# An antibody Fv against the Clostridiaceae UPF0342 protein EDD71_105161

Target sequence: MSVYDKAHELARALKVAPEVVEYKRALDKIKANEKNKKMVDDFRNKQIEMYKLKMEGKEPSKEQMDAINNLMGIISLNSDIREFLGAEMRFSRLWEDIMKILGDAVDIDLDFGQNK

Starting Fv: VH: EVQLQESGPGLVKPSQSLSLTCTVTGYYNALFIEFNWLRQLPGNKLEWMGYILENGITYYNPSLKRRISITRDTSKNQFFLQLNSVTTEDTATYYCARSGLRKDFGMDYWGQGTSVTVSS VL: DIQMTQTTSSLSASLGDRVTISCRASQDISNQLNWYQQKPDGTVKLLIYYTDFLDSGVPSRFSGSGSGTDYSLTISNLDQDDIATYFCQQSRSTPYTFGGGTKLEIK

The two are predicted to dock like this:
Amino acid sequence: MSVYDKAHELARALKVAPEVVEYKRALDKIKANEKNKKMVDDFRNKQIEMYKLKMEGKEPSKEQMDAINNLMGIISLNSDIREFLGAEMRFSRLWEDIMKILGDAVDIDLDFGQNK
Amino acid sequence: EVQLQESGPGLVKPSQSLSLTCTVTGYYNALFIEFNWLRQLPGNKLEWMGYILENGITYYNPSLKRRISITRDTSKNQFFLQLNSVTTEDTATYYCARSGLRKDFGMDYWGQGTSVTVSS
Amino acid sequence: DIQMTQTTSSLSASLGDRVTISCRASQDISNQLNWYQQKPDGTVKLLIYYTDFLDSGVPSRFSGSGSGTDYSLTISNLDQDDIATYFCQQSRSTPYTFGGGTKLEIK
Repeated sequence: MSVYDKAHELARALKVAPEVVEYKRALDKIKANEKNKKMVDDFRNKQIEMYKLKMEGKEPSKEQMDAINNLMGIISLNSDIREFLGAEMRFSRLWEDIMKILGDAVDIDLDFGQNK
Repeated sequence: EVQLQESGPGLVKPSQSLSLTCTVTGYYNALFIEFNWLRQLPGNKLEWMGYILENGITYYNPSLKRRISITRDTSKNQFFLQLNSVTTEDTATYYCARSGLRKDFGMDYWGQGTSVTVSS
Repeated sequence: DIQMTQTTSSLSASLGDRVTISCRASQDISNQLNWYQQKPDGTVKLLIYYTDFLDSGVPSRFSGSGSGTDYSLTISNLDQDDIATYFCQQSRSTPYTFGGGTKLEIK
């Protein structure tokens, strides 16, 4: 049985996994409400900004922190957005678990050629 | 590991205010953290009283909203409950608890609880 | 407000038994249902979040199921340490609300 046969079996299992199905459903509910869609888009853009600062070794400004904290407060009241963020977290955990299983099985030294 | 501990007086007179402190220790690395106050009334009745977010925004149970205040001191990793105009019906065990997005807002850390009696 | 109902207030069972505790919500809570264990000394511990995810360190003999308005907690191979009161709780919307609890006793 080929590696490709097993990969297609995994893909079929993913299509029906609760984490994937619920993520898709919650996303569709967000898309159906333009206000919620905008809040989710704004939140993701701010997350991207924070990630870029971390990659550059920088700290966010007070204004940047206030903006994301205020948006977090508004999002916390919205049951559909909280449901979506929860579904995204559960999907991300499933994905990380799968990547860990595959990584452990292959066990390739990714630090090859990097020594201190 | 995250730990929570309630502290405050165990006896309060009717019409006075109940004040409790929750001290939080340990590591947090999570988004959308809620710091909750709860109480257990006679008959095993658990009631969520409210929470405060990391940014200071509060949400209260409507049954208590005119009497309750939750605040925090980020420099000491503490948050506080004040319940005004108490009656004997406020006699309960009070808990603080943490919830957040990582556990779908399940309360994954609780204090041990502190008993409060309201009587003359 | 979403009302949570646990119709069974107490259960008696034997060591090694399998028991199921039911919880019903007054409206659809989209699987945002948590289970807690309260020991006789009053300490509270999260067992299960989002219907069927075990919290860290919870034995696999605990499991959750359900959807919509109907949820359950199953405890297999009952152990002496399982003497406690079990609460369901919805985190769908504020105010968060709890069931009335189910007290488990071992014969």

The site on the target is helical. It includes a hydrophobic patch (Phe43, Met72, Ile75, Leu85 and Met89), basic residues such as Arg82, Arg90 and Arg93, and the acidic Glu19, Glu22, Asp80 and Glu83.

All structures and binding effects described here come from computation, not measurement. Residues are numbered sequentially along each chain, without an antibody numbering scheme. Each mutant is made from, and compared with, the best design so far, called the baseline.

## Heavy-chain CDR-H2 and CDR-H3

What does heavy-chain Asn55→Tyr do?

Prediction: The modelled interface deteriorates sharply. Asn55 rests against target Asn69 and hydrogen-bonds to its backbone. A bulky tyrosine probably cannot reproduce that short-range bond, although the mutant cannot be placed reliably enough to tell.

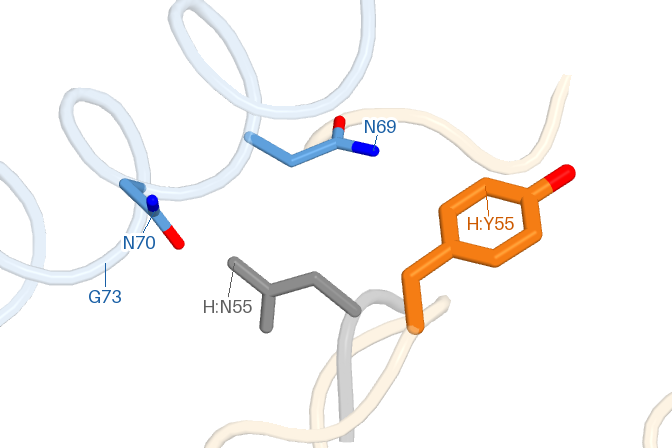
Heavy-chain Asn55→Tyr overlaid on the baseline pose, with the old side chain gray, the new one orange and target Asn69, Asn70 and Gly73 blue. Throughout, dashed lines are the polar contacts of just the one model drawn; the discussion ignores those that don't recur across predictions.

How does heavy-chain Phe105→Gln fare?

Prediction: Predicted affinity falls steeply. Phe105 lies against target Arg82, and an aromatic face is a good partner for arginine. The mutant's contacts are uncertain, but a flexible, polar glutamine plausibly offers much less surface to lean on.

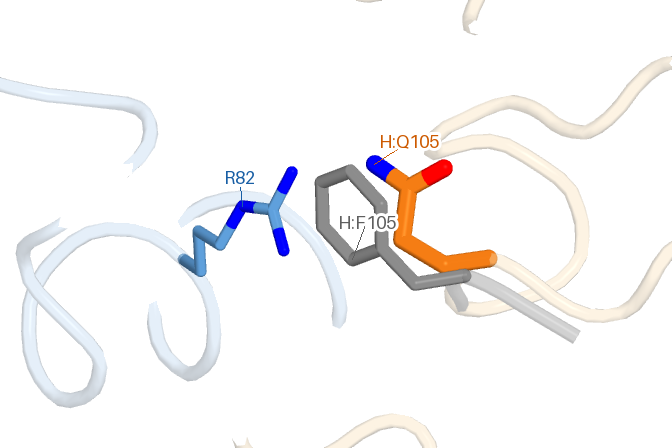
Heavy-chain Phe105→Gln beside target Arg82.

What follows from heavy-chain Leu53→Gln?

Prediction: The mutation is predicted to be damaging. Leu53 only grazes target Gly73 and Ser76, and the mutant has no dependable pose, so the contacts do not explain the loss.

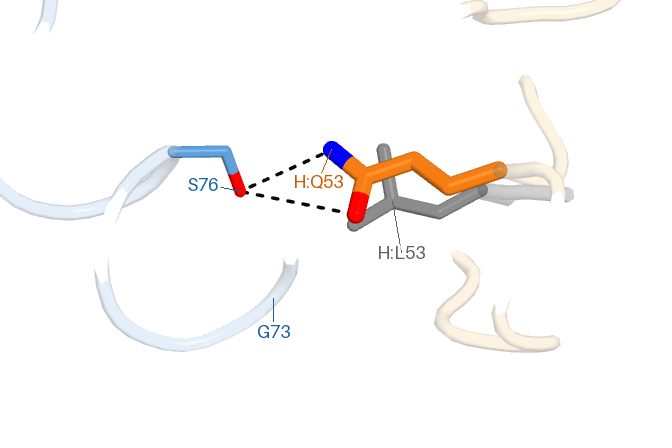
Heavy-chain Leu53→Gln near target Gly73 and Ser76.

## Light-chain CDR-L3

What happens with light-chain Ser91→Thr + Arg92→Gly?

Prediction: The predicted effect is negative. Ser91 scarcely meets target Arg82, whereas light-chain Arg92 forms salt bridges with target Asp80 and Glu83 and hydrogen bonds with target Ser79, despite lying near the target's positive Lys29. Glycine cannot keep those salt bridges, a likely cost. However, the new geometry is uncertain and neither mutation is tested alone.

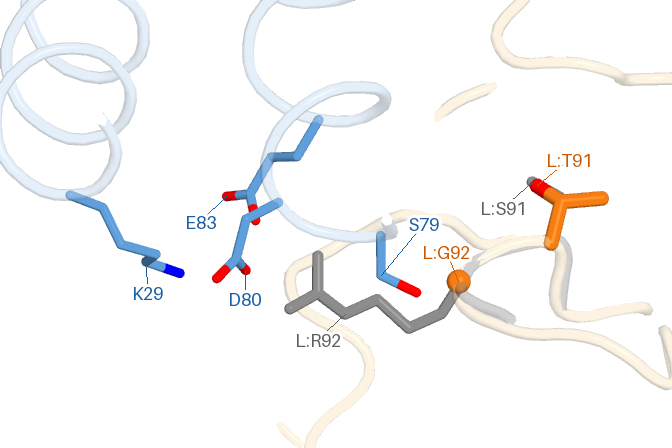
Light-chain Ser91→Thr + Arg92→Gly overlaid on the baseline pose, with target Lys29, Ser79, Asp80 and Glu83.

## Nonpolar side chains of the heavy-chain loops

What is the effect of heavy-chain Phe105→Tyr?

Prediction: There is a predicted loss, milder than with glutamine. Tyrosine retains the ring that meets target Arg82 but adds a hydroxyl, which may crowd the site or be costly to bury. No trustworthy pose is available to check either idea.

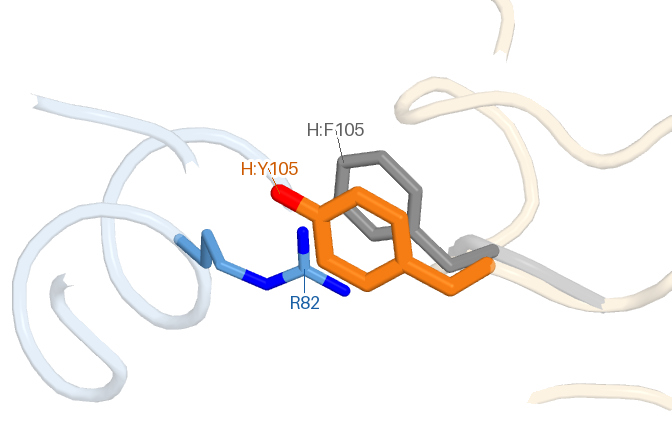
Heavy-chain Phe105→Tyr overlaid on the baseline pose beside target Arg82.

And heavy-chain Phe105→Glu?

Prediction: This mutation is predicted to be severely damaging. Glutamate could in principle pair with target Arg82, but no reliable binding arrangement emerges. That arginine already has a salt bridge to heavy-chain Glu34, and the three substitutions together suggest that position 105 is best filled by a plain, nonpolar ring.

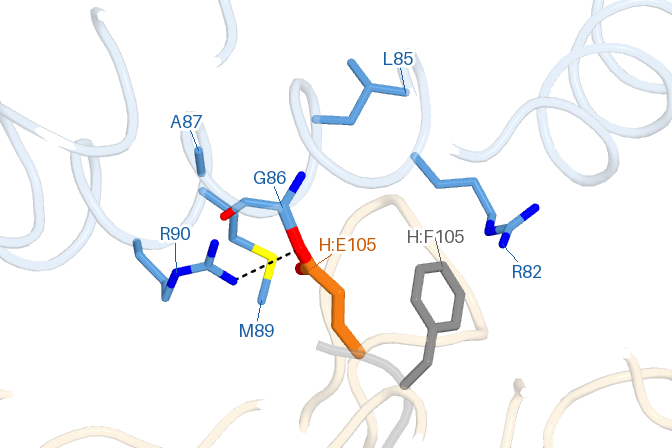
Heavy-chain Phe105→Glu with target Arg82, Leu85, Gly86, Ala87, Met89 and Arg90.

How does heavy-chain Phe32→Ser + Leu53→Thr compare with the baseline?

Prediction: The predicted loss is large. Phe32 nestles among target Phe43, Met72, Ile75 and Leu85, while heavy-chain Leu53 makes only glancing contact. The mutant's placement is unclear, but a small, polar serine would probably leave that patch uncovered. Threonine may share the blame, since replacing Leu53 alone with glutamine is also unfavorable.

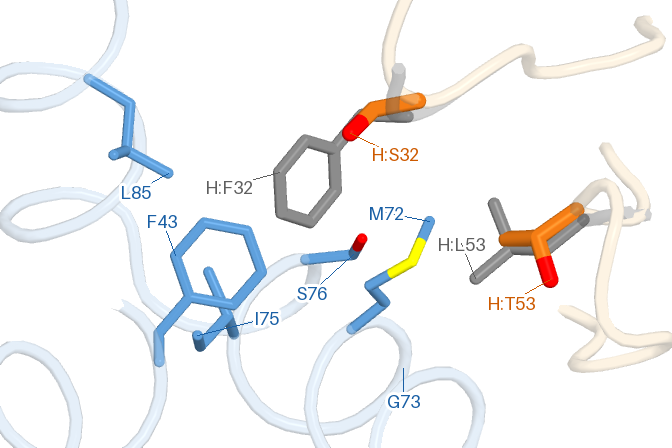
Heavy-chain Phe32→Ser + Leu53→Thr overlaid on the baseline pose, with target Phe43, Met72, Gly73, Ile75, Ser76 and Leu85.

What about heavy-chain Leu53→Phe + Leu101→Tyr?

Prediction: The modelled interface deteriorates. Leu53 skims target Gly73 and Ser76, and heavy-chain Leu101 sits against target Leu85 and Met89. Larger, rigid rings may fit poorly, but with an uncertain pose and paired mutations, neither can be singled out.

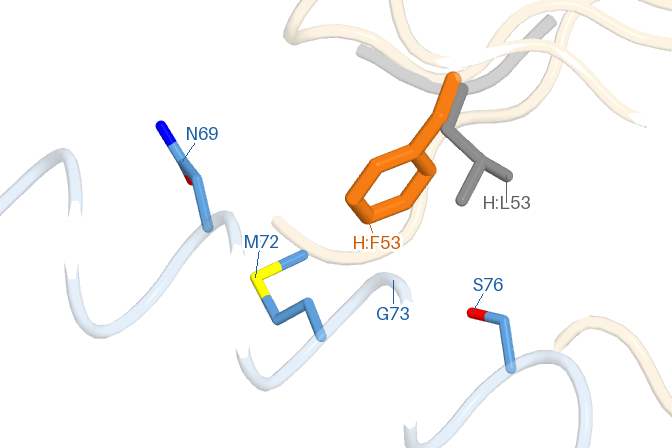
Heavy-chain Leu53→Phe overlaid on the baseline pose, with target Asn69, Met72, Gly73 and Ser76.

## Around target Met89 and Arg93

What does heavy-chain Arg102→Asp do?

Prediction: Predicted affinity rises, and this mutant becomes the baseline. Arg102 holds a positive charge close to target Arg93. Aspartate removes that likely repulsion, and its backbone hydrogen-bonds to the same arginine. Elsewhere, the backbone of light-chain Ser91 gains a hydrogen bond to target Arg82. Better charge matching is a plausible cause, even without a new salt bridge.

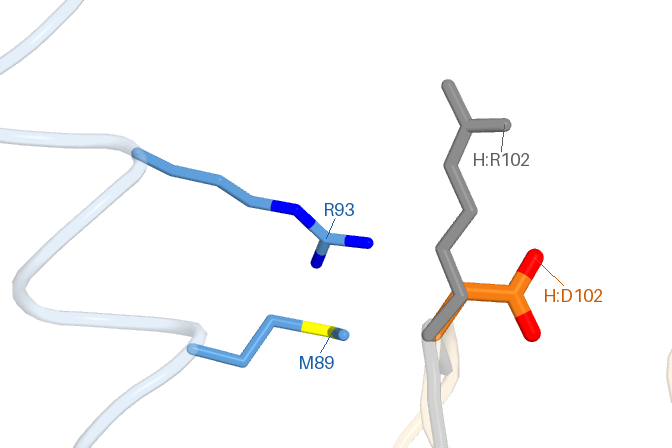
Heavy-chain Arg102→Asp near target Met89 and Arg93.

How does heavy-chain Leu31→Pro fare?

Prediction: Proline is predicted to be tolerated, with no clear change, so the baseline keeps leucine. In this baseline Leu31 only brushes target Met72, while proline settles against target Met89. Trading one nonpolar contact for another appears to matter little here.

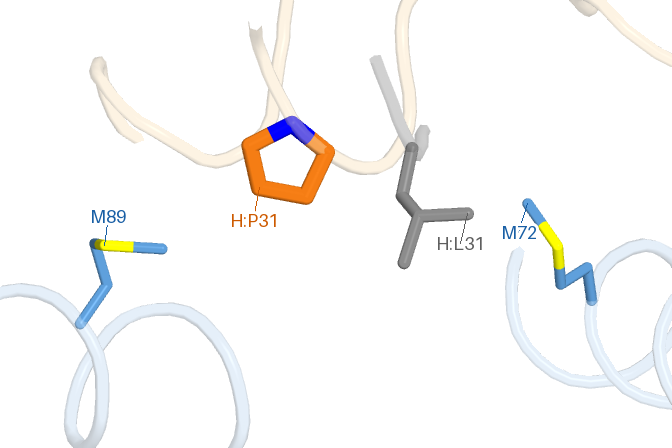
Heavy-chain Leu31→Pro with target Met72 and Met89.

## Light-chain CDR-L1, CDR-L2 and adjoining framework

What happens with light-chain Asn31→Lys + Phe53→Tyr?

Prediction: The modelled interface improves, and both mutations join the baseline. Asn31 hardly reaches target Glu22, whereas the longer, positive lysine forms a salt bridge with it. Tyrosine preserves the ring's contact with target Arg90 and adds a hydrogen bond to target Glu19. Both suit these acidic residues, but their contributions cannot be separated.

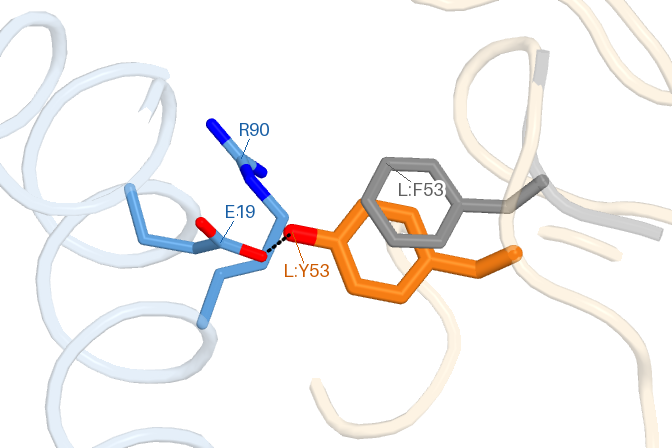
Light-chain Phe53→Tyr with target Glu19 and Arg90.

What follows from light-chain Tyr49→Arg?

Prediction: The predicted effect is strongly negative. This framework tyrosine hydrogen-bonds to target Arg93. Arginine gives up that bond and brings a positive charge near target Arg90, and both changes may contribute.

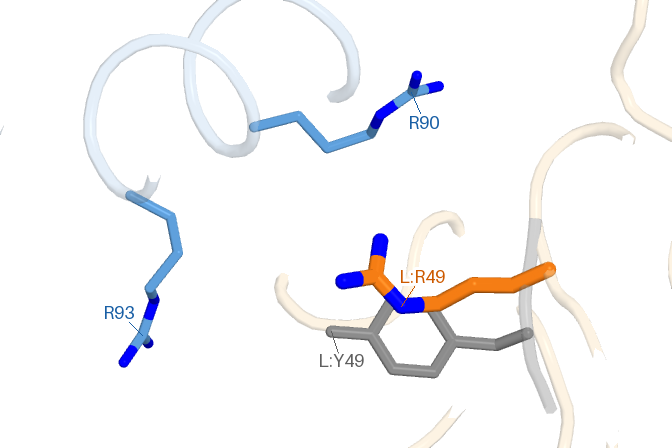
Light-chain Tyr49→Arg near target Arg90 and Arg93.

## Around target Ser76 and Leu77

What is the effect of heavy-chain Tyr51→Trp?

Prediction: The mutation is predicted to be advantageous and is carried forward. Tyr51 makes only marginal contact with target Ser76 and Arg82, while tryptophan presses against target Ser76 and Leu77. Its larger ring system probably fills space that tyrosine leaves open.

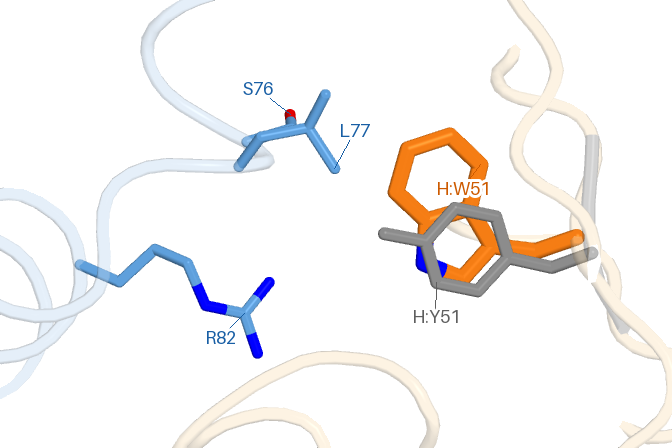
Heavy-chain Tyr51→Trp with target Ser76, Leu77 and Arg82.

## Light-chain framework and heavy-chain CDR-H1

What does light-chain Tyr49→Arg do on the updated baseline?

Prediction: Predicted affinity is essentially unchanged, and tyrosine stays. Tyr49 now only grazes target Arg93, so there may be less to lose. The new arginine lies near that residue's like charge instead of near target Arg90. The same mutation can evidently fare differently in a slightly different background.

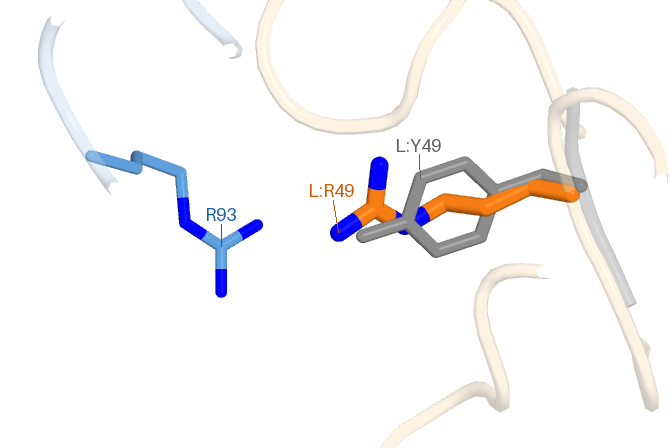
Light-chain Tyr49→Arg beside target Arg93.

How does heavy-chain Phe32→Val fare?

Prediction: Predicted affinity falls. Phenylalanine spans target Phe43, Met72, Ile75 and Leu85, of which valine reaches only Met72. Heavy-chain Asn55 also loses its packing against target Asn69. Heavy-chain Leu31 and Leu53 now meet target Met72 and Gly73, respectively, and light-chain Tyr49 regains its hydrogen bond to target Arg93, but these do not compensate. The patch seems to need size as well as hydrophobicity.

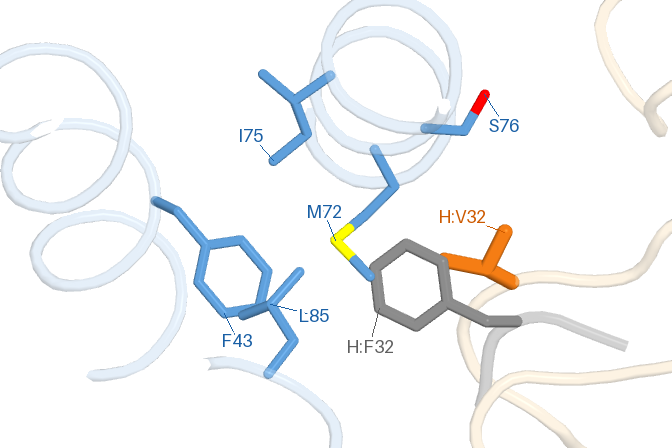
Heavy-chain Phe32→Val with target Phe43, Met72, Ile75, Ser76 and Leu85.

## The whole interface

The best design combines heavy-chain Tyr51→Trp + Arg102→Asp with light-chain Asn31→Lys + Phe53→Tyr. It shows a large predicted gain over the starting Fv, and its interface is modelled with confidence.

Final Fv: VH: EVQLQESGPGLVKPSQSLSLTCTVTGYYNALFIEFNWLRQLPGNKLEWMGWILENGITYYNPSLKRRISITRDTSKNQFFLQLNSVTTEDTATYYCARSGLDKDFGMDYWGQGTSVTVSS VL: DIQMTQTTSSLSASLGDRVTISCRASQDISKQLNWYQQKPDGTVKLLIYYTDYLDSGVPSRFSGSGSGTDYSLTISNLDQDDIATYFCQQSRSTPYTFGGGTKLEIK

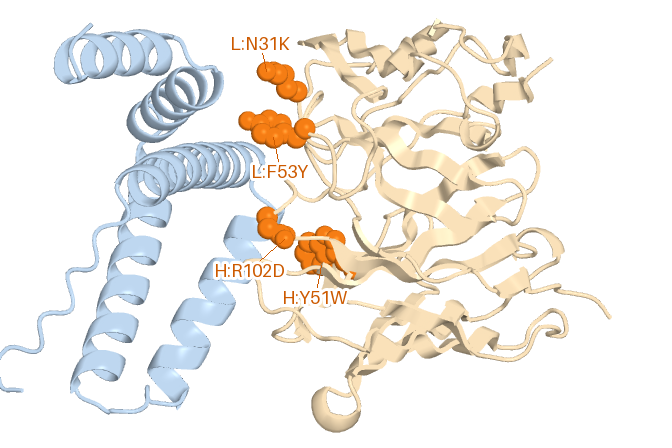
The final complex, with the target pale blue, the Fv pale orange and side chains that differ from the start as orange spheres.

The predictions favor large rings at three heavy-chain positions: Phe32 on the target's hydrophobic patch, Phe105 against target Arg82, and Trp51 over target Ser76 and Leu77. They also favor keeping heavy-chain Leu53 and the compact, hydrogen-bonding Asn55.

Around these, they favor complementary charges and polar groups. Heavy-chain Glu34, Asp104 and Asp102 face target Arg82, Arg90 and Arg93, respectively. Light-chain Tyr50 and Tyr96 add hydrogen bonds, though neither they nor heavy-chain Glu34 and Asp104 are varied. The target's acidic residues are met by light-chain Lys31, Tyr53 and Arg92, whose support comes from paired mutations.

The predictions argue against shrinking heavy-chain Phe32, making heavy-chain Phe105 more polar, or putting a bulky ring at heavy-chain position 55. They also discourage positive charge beside target Arg90 or Arg93, where its modelled effect is at best neutral.